# Antibody Fv variants against a BolA family transcriptional regulator

The target was a BolA family transcriptional regulator from Pseudomonadota.

Target sequence: MNTEQAIRERLSVLHPSAVELRDDSDSHAGHAGHRPGGGSHWQLTIVSEAFRGQPPVARHRMVYEALGDLMKRDIHALQIEAFAPEQL

Starting Fv, numbered sequentially along each chain: VH: QVQLVQSGAEVKKPGASVKVSCKASGYTFTDYPIHWVRQAPGQGLEWMGRINPDTGITKYAPRLQDRVTMTRDTSTSTVYMELSSLRSEDTAVYYCARPSGGPRSKNFVWGQGTTVTVSS VL: DVVMTQSPLSLPVTLGQPASISCKSSQSTDQPGKFIILNWFQQRPGQSPRRLIYKASDRISGVPDRFSGSGSGTDFTLKISRVEAEDVGVYYCMQQTILLITFGQGTRLEIK

Here is the predicted structure of the unmutated complex.
Amino acid sequence: MNTEQAIRERLSVLHPSAVELRDDSDSHAGHAGHRPGGGSHWQLTIVSEAFRGQPPVARHRMVYEALGDLMKRDIHALQIEAFAPEQL
Amino acid sequence: QVQLVQSGAEVKKPGASVKVSCKASGYTFTDYPIHWVRQAPGQGLEWMGRINPDTGITKYAPRLQDRVTMTRDTSTSTVYMELSSLRSEDTAVYYCARPSGGPRSKNFVWGQGTTVTVSS
Amino acid sequence: DVVMTQSPLSLPVTLGQPASISCKSSQSTDQPGKFIILNWFQQRPGQSPRRLIYKASDRISGVPDRFSGSGSGTDFTLKISRVEAEDVGVYYCMQQTILLITFGQGTRLEIK
Repeated sequence: MNTEQAIRERLSVLHPSAVELRDDSDSHAGHAGHRPGGGSHWQLTIVSEAFRGQPPVARHRMVYEALGDLMKRDIHALQIEAFAPEQL
Repeated sequence: QVQLVQSGAEVKKPGASVKVSCKASGYTFTDYPIHWVRQAPGQGLEWMGRINPDTGITKYAPRLQDRVTMTRDTSTSTVYMELSSLRSEDTAVYYCARPSGGPRSKNFVWGQGTTVTVSS
Repeated sequence: DVVMTQSPLSLPVTLGQPASISCKSSQSTDQPGKFIILNWFQQRPGQSPRRLIYKASDRISGVPDRFSGSGSGTDFTLKISRVEAEDVGVYYCMQQTILLITFGQGTRLEIK
């Protein structure tokens, strides 16, 4: 299971209506933590009812908790946009 | 009350750049993305892109992505849209807008618009 | 790039008569696991646009019930059962994804 598939699988606990992932790894070539072949730097946009009424810090925490150990071993950098459906 | 107040009208020459500001008030600035939409005289609406004021993450319309830059300043609750390499067809009213939010209201709050005129 | 195509672009209507506006998208809204919704906006002369219909058929609060939306996939329709003078304006379909928004060209509705 590649990193993108693992991320999507972990995020399912948030019951998202949409998950969009962009692999940003190539734009960070030459930086510490960069891995050739991708999978180290991600931009996430996620839409879930679970985020309604939650401040940004709490939404980010919910995402980090869902990803669990992927944040320690597979993901070097993660940019998060977390929206409730009505925020788009 | 939620308000989006934009900077004043601009007149520019072809090849120049323009930077329009949109100051938000009446809500927590970082809670909603700000969209930019333009409308040329007698023409329809064209979505230009959006910025997430919390993260600074932007998404741009593919047709404009080479020329548009959106930024924000959280200390002043202001977003900026910069369009470079201006052409006469960029003459338009430029609006910022944010989703109105809530399960019962899925509309937008619009700024008053900023007229940008590009002429030689 | 997503392309939204409206027809007709100009729609003269007699007061009290029905009106129908078509919207076709180059991208289907019926993609499992994706946030892709079709909306209808009205822009009255000199005013900011307002949303009339959310997700193809869900009327926004305060919008008269003479407005209805239908369709799925790539083909959508906005209907006004009986046109009133206040309905004069330009109507846009708009597809929204998690990443992008695309407007149709607009349909100008006028009373003839």

All structures and changes in binding were computational predictions, and none was confirmed by measurement.

## VH D31Q

The first candidate carried D31Q in CDR-H1, where VH Asp31 made a backbone hydrogen bond to target Gln87. In the modelled complex, the variant bound about as favorably as the starting Fv, which remained the parent sequence. VH Gln31 kept the same bond, probably because a backbone contact depends little on the side chain.

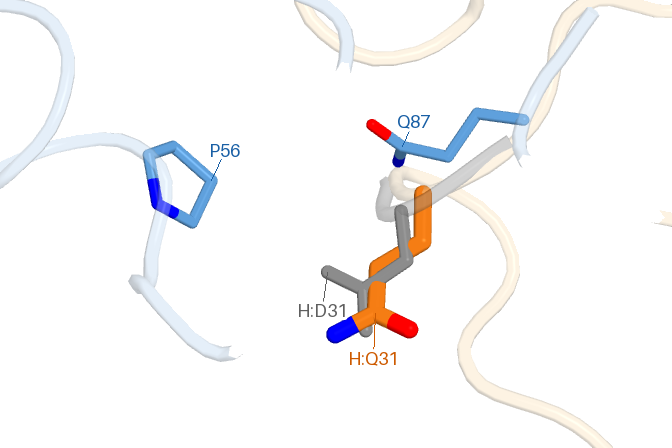
VH D31Q beside target Pro56 and Gln87, with the old side chain gray, the new one orange and target residues blue. The close-ups each come from a single predicted structure, whose polar contacts are dashed; a bond that most other predictions lack is treated as absent in the text.

## VH T55V and VL I98V

This candidate paired T55V in CDR-H2 with I98V in CDR-L3. VH Thr55 had grazed target Ile80 and Glu81, while VL Ile98 lay against target Ala18, Glu20, Thr45, Val47 and Leu88. The pair was predicted to make the Fv a tighter binder, and both edits entered the parent sequence.

VH Val55 added a faint contact with target His60, and VL Val98 kept its neighbors except Ala18. A less polar VH side chain or a smaller VL one may have fitted better, but neither edit was tested alone.

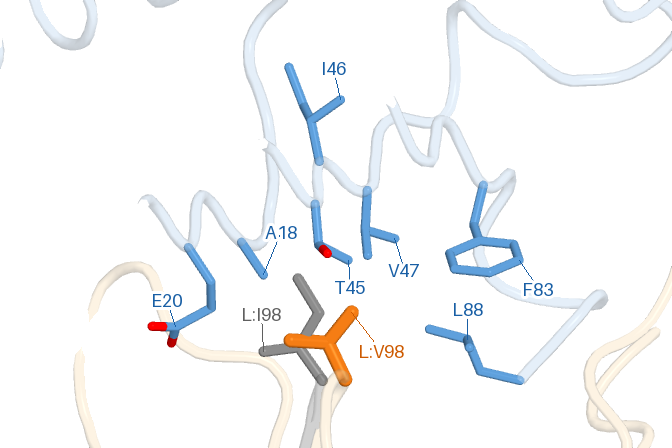
VL I98V among target Ala18, Glu20, Thr45, Val47 and Leu88.

## VH K59L and VL K34N

K59L replaced VH Lys59 in CDR-H2, which hydrogen-bonded to target Gln43 near the like charge of Arg22. K34N replaced VL Lys34 in CDR-L1, which skimmed target Ser17 and Glu20. Predicted affinity was roughly retained, and the parent sequence stayed unchanged.

VH Leu59 rested against target Arg22, VL Asn34 brushed only target Ser17, and VL Phe35 gained contact with target Val47. Relief of charge repulsion may have offset the lost hydrogen bond.

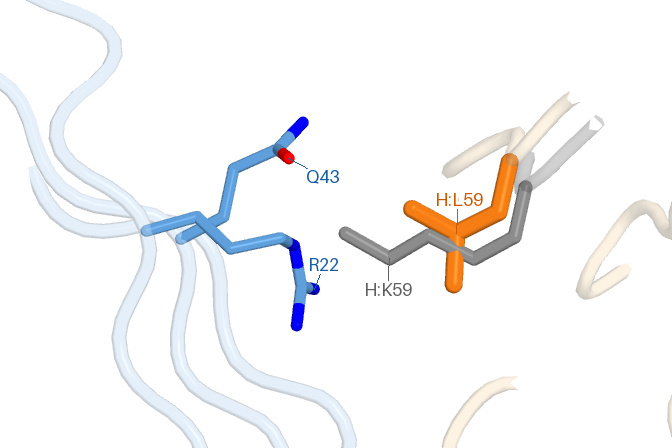
VH K59L beside target Arg22 and Gln43.

## VL G33W

G33W changed VL Gly33 in CDR-L1, which had only glancing contact with target Ser17, Ala18 and Val19. Against the target, this form was computed to perform on a par with the parent sequence, and it was not kept. VL Trp33 merely grazed target Ser17 and Ala18, while elsewhere VH Ile57 met target Gln43. The large ring apparently found little surface to bury.

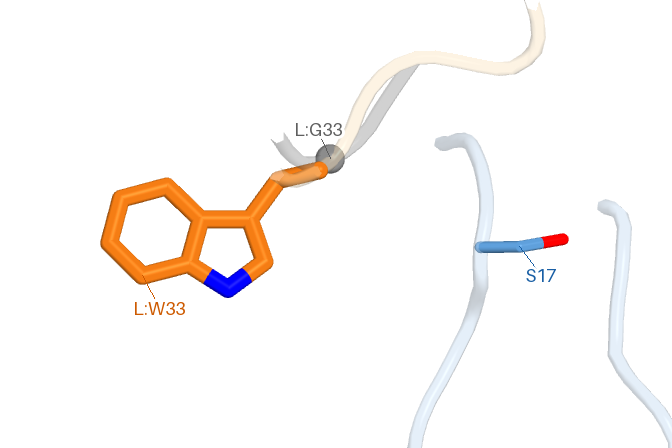
VL G33W near target Ser17.

## VH G101P

G101P edited CDR-H3, where VH Gly101 shared a backbone-to-backbone hydrogen bond with target Glu86. The modelled variant bound about as favorably as the parent sequence, which was retained.

VH Pro101 lost that bond, and VH Asp31 lost its bond to target Gln87. However, VH Asp31, Arg50 and Pro99 gained packing against target Pro56, Leu88 and Gln87, respectively, which may have compensated.

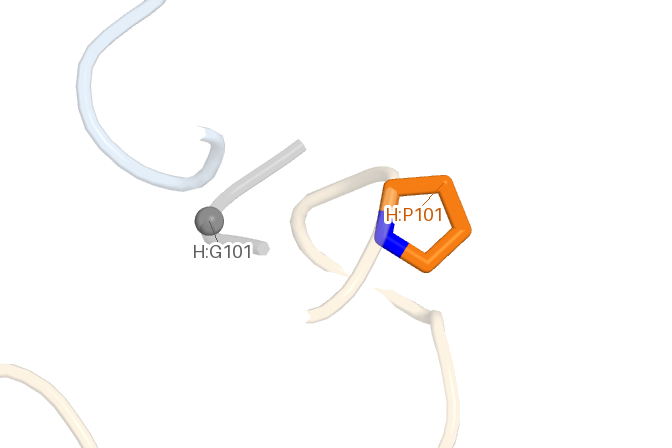
VH G101P, with the old binder laid onto the new pose and no target residue close enough to draw.

## VH P33S and VH R50T

P33S and R50T replaced VH Pro33 in CDR-H1, which sat against target Phe83, and VH Arg50 in CDR-H2, which formed a salt bridge with target Glu81. Together they were predicted to make a looser binder than the parent sequence and were dropped.

VH Ser33 only brushed target Glu81 and Phe83, and VH Thr50 had no lasting contact. VH Lys59 left target Arg22 and Gln43 to pair with Glu81. This substitute bridge apparently could not cover the combined losses.

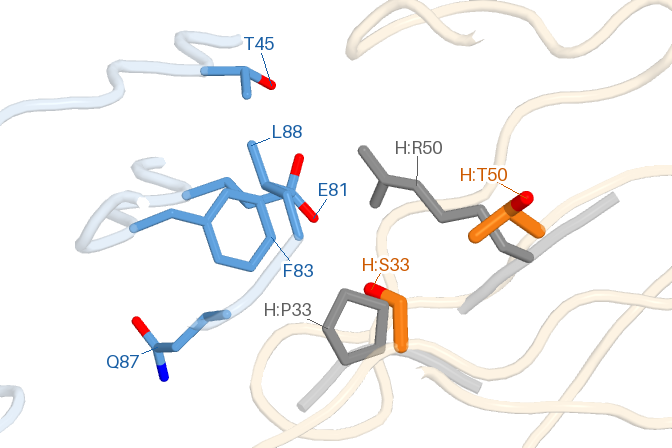
VH P33S and R50T with target Thr45, Glu81, Phe83, Gln87 and Leu88.

## VH P33M

P33M alone altered VH Pro33, the neighbor of target Phe83. Predicted affinity was diminished versus the parent sequence, so proline stayed. VH Met33 still lay against Phe83, so the contacts did not explain the result. Proline's compact, rigid ring may have supported the loop in a way that neither methionine nor serine could.

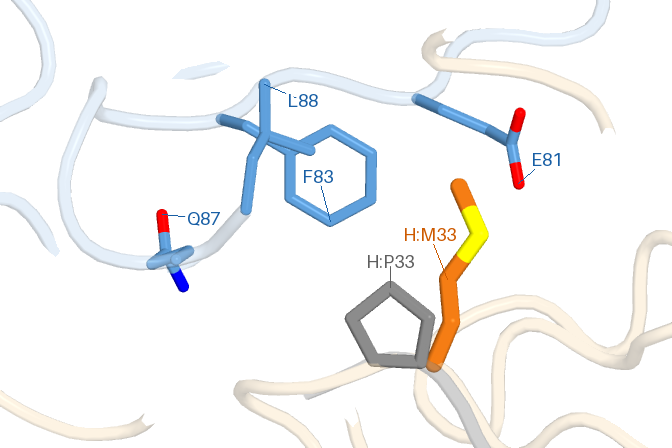
VH P33M with target Glu81, Phe83, Gln87 and Leu88.

## VH I57L

I57L shifted the branch point of VH Ile57, a CDR-H2 residue resting on target Gln79 and Glu81. This form was expected to perform on a par with the parent sequence and was not carried forward. VH Leu57 contacted target Gln43 and Glu81, while VH Lys59 lost its hydrogen bond to Gln43. Either aliphatic side chain seemed able to cover this strand surface.

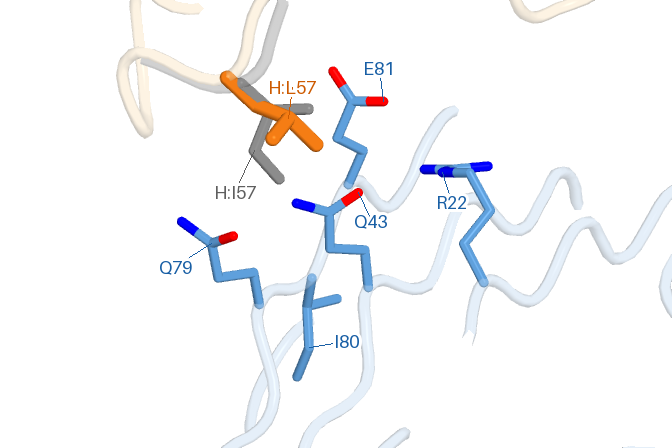
VH I57L with target Arg22, Gln43, Gln79, Ile80 and Glu81.

## VH D54Y

D54Y replaced VH Asp54 in CDR-H2, which leaned on Pro56 in a target helix. In the modelled complex, the variant bound more favorably than the parent sequence and took its place. VH Tyr54 kept the Pro56 contact and also reached target His60. A broad aromatic side chain probably suited these two rings better than a short, charged one that is costly to remove from water.

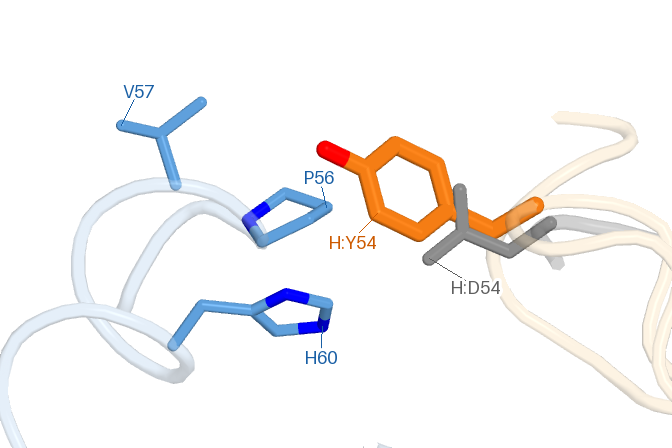
VH D54Y beside target Pro56, Val57 and His60.

## VL Q96Y

Q96Y changed VL Gln96 in CDR-L3, which hydrogen-bonded to the backbone of target Leu88. The edit was predicted to loosen binding relative to the parent sequence and was set aside.

VL Tyr96 scarcely reached Leu88. VH Lys59 also lost its bond to target Gln43, and VL Val98 its packing against target Glu20. The bulky ring likely could not reproduce the hydrogen-bond geometry of the glutamine amide.

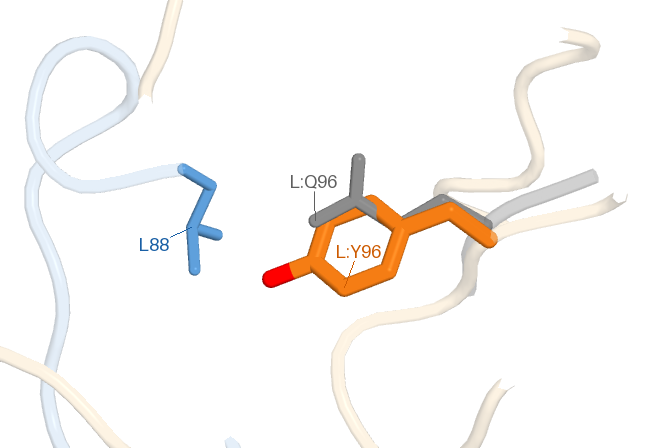
VL Q96Y beside target Leu88.

## VH Y54P and VH K59Q

Y54P replaced VH Tyr54, which covered target Pro56 and His60, and K59Q replaced VH Lys59, which bonded to target Gln43 near Arg22. Computed affinity fell below that of the parent sequence, and neither edit was kept.

VH Pro54 made no stable contact, and VH Gln59 only skimmed target Arg22, Gln43, Thr45 and Glu81. VH Arg50 and Asn52 gained contact with target Phe83, apparently too little to replace the aromatic packing and hydrogen bond.

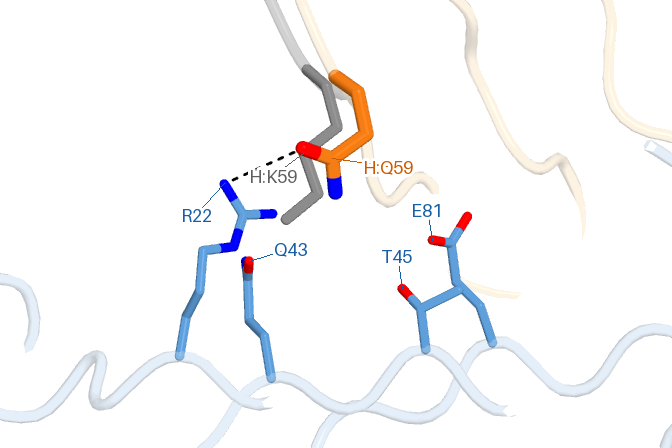
VH K59Q with target Arg22, Gln43, Thr45 and Glu81.

## VH Y54F and VH V55W

Y54F removed the hydroxyl from VH Tyr54, beside target Pro56 and His60. V55W enlarged VH Val55, which lightly touched target His60, Ile80 and Glu81. The candidate's predicted performance was about level with the parent sequence, which stayed in place.

VH Phe54 kept only Pro56, while VH Trp55 lay against both Pro56 and His60. VH Lys59 was no longer close to target Arg22. The two aromatics may have shared the role that tyrosine had filled alone.

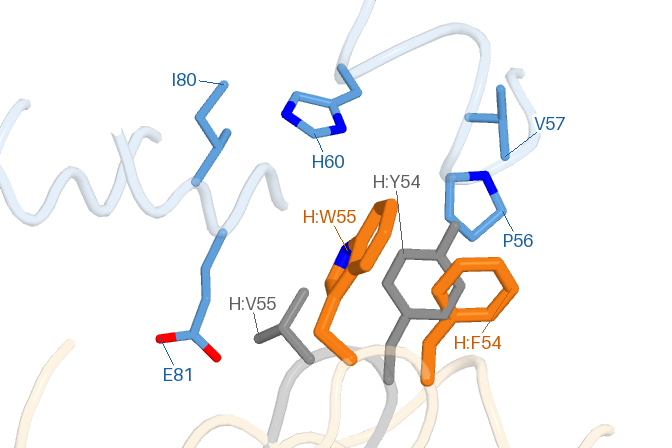
VH Y54F and V55W with target Pro56, Val57, His60, Ile80 and Glu81.

## VH D31S and VL V98P

D31S changed VH Asp31, with its backbone hydrogen bond to target Gln87, and V98P changed VL Val98, then resting on target Glu20, Thr45 and Leu88. The modelled variant bound more favorably than the parent sequence, and both edits were carried forward.

VH Ser31 made its backbone bond to target Arg59 instead, and VL Pro98 settled against target Val47 and Leu88. VH His35 gained a hydrogen bond to the Leu88 backbone, while VH Pro33 and Arg50 picked up target Gln87 and Phe83, respectively. These scattered gains suggested a better-seated interface, although neither edit could be credited alone.

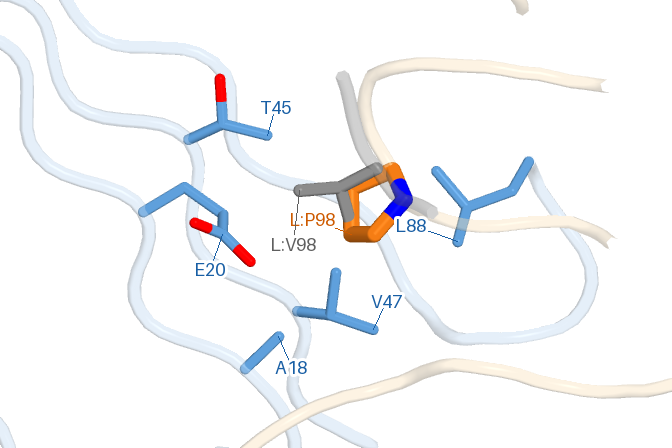
VL V98P among target Ala18, Glu20, Thr45, Val47 and Leu88.

## VH I57E and VH K59H

I57E replaced VH Ile57, which lay across target Gln43 and Glu81, and K59H replaced VH Lys59, still bonded to target Gln43 near Arg22. The pair was predicted to give a looser binder than the parent sequence and was discarded.

VH Glu57 kept its packing and added a salt bridge to target Arg22 and a hydrogen bond to target Gln79. VH His59 only grazed target Arg22 and Glu81. VH Ser31 switched from target Arg59 to Gln87, VH Pro33 lost Gln87, and VH His35 lost its bond to target Leu88. These losses, perhaps with the cost of placing an acid near Glu81, may have outweighed the new polar contacts.

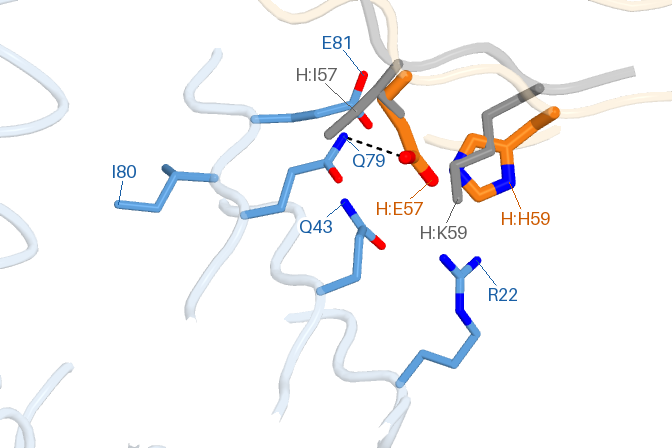
VH I57E and K59H with target Arg22, Gln43, Gln79, Ile80 and Glu81.

## VH V55Q and VL P98M

V55Q edited VH Val55, in light contact with target His60, Ile80 and Glu81, and P98M edited VL Pro98, seated on target Val47 and Leu88. Expected affinity was diminished, so the parent sequence was retained.

VH Gln55 brushed His60 and Ile80, while VL Met98 spread further to include target Ala18, Val19, Glu20 and Thr45. Again VH Ser31 traded target Arg59 for Gln87, VH Pro33 lost Gln87, and VH His35 lost its Leu88 bond. The longer VL side chain may have disturbed the seating, though the polar VH edit could also have contributed.

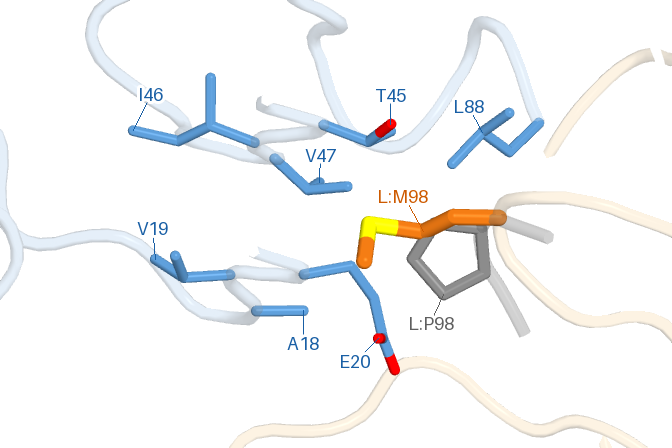
VL P98M among target Ala18, Val19, Glu20, Thr45, Val47 and Leu88.

## VH D31S, D54Y and T55V with VL I98P

The best candidate carried these four edits and was predicted to bind far more favorably than the starting Fv, with a confidently modelled interface.

Final sequence: VH: QVQLVQSGAEVKKPGASVKVSCKASGYTFTSYPIHWVRQAPGQGLEWMGRINPYVGITKYAPRLQDRVTMTRDTSTSTVYMELSSLRSEDTAVYYCARPSGGPRSKNFVWGQGTTVTVSS VL: DVVMTQSPLSLPVTLGQPASISCKSSQSTDQPGKFIILNWFQQRPGQSPRRLIYKASDRISGVPDRFSGSGSGTDFTLKISRVEAEDVGVYYCMQQTPLLITFGQGTRLEIK

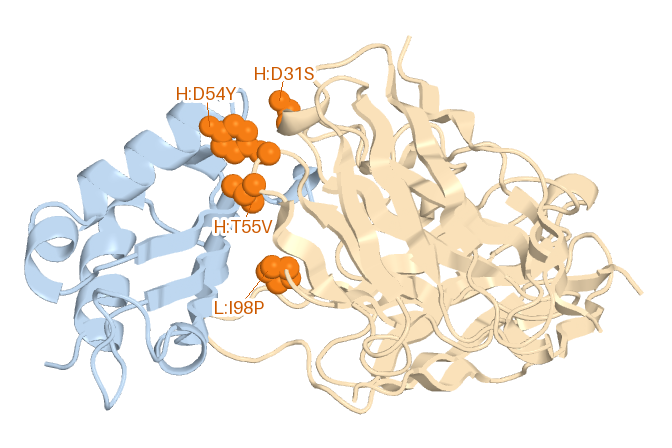
The whole final complex, with the target pale blue, the binder pale orange and side chains that differ from the start as orange spheres.

The predictions favored a binder that engaged three parts of the target. On the helix bearing Pro56 and His60, they favored an aromatic side chain at VH position 54, where tyrosine gave the only gain traced to a single edit. On the strands around Glu81 and Phe83, they favored keeping the rigid VH Pro33, the positive VH Arg50, the hydrogen-bonding VH Asn52 and an aliphatic residue at VH position 57. Around target Val47 and the terminal Leu88, the preferred arrangement combined nonpolar packing from VL Phe35 and a compact VL Pro98 with hydrogen bonds from VL Gln96 and VH His35 to the target backbone. VH Ser31, VH Val55 and VL Pro98 were each favored only as part of a pair.

The predictions argued against methionine at VH position 33 and tyrosine at VL position 96. Paired edits also warned, less specifically, against losing VH Arg50 or the aromatic ring at VH position 54, placing an acid at VH position 57, or lengthening VL residue 98. Extra contacts at one position were not favored when they came with losses across the rest of the interface.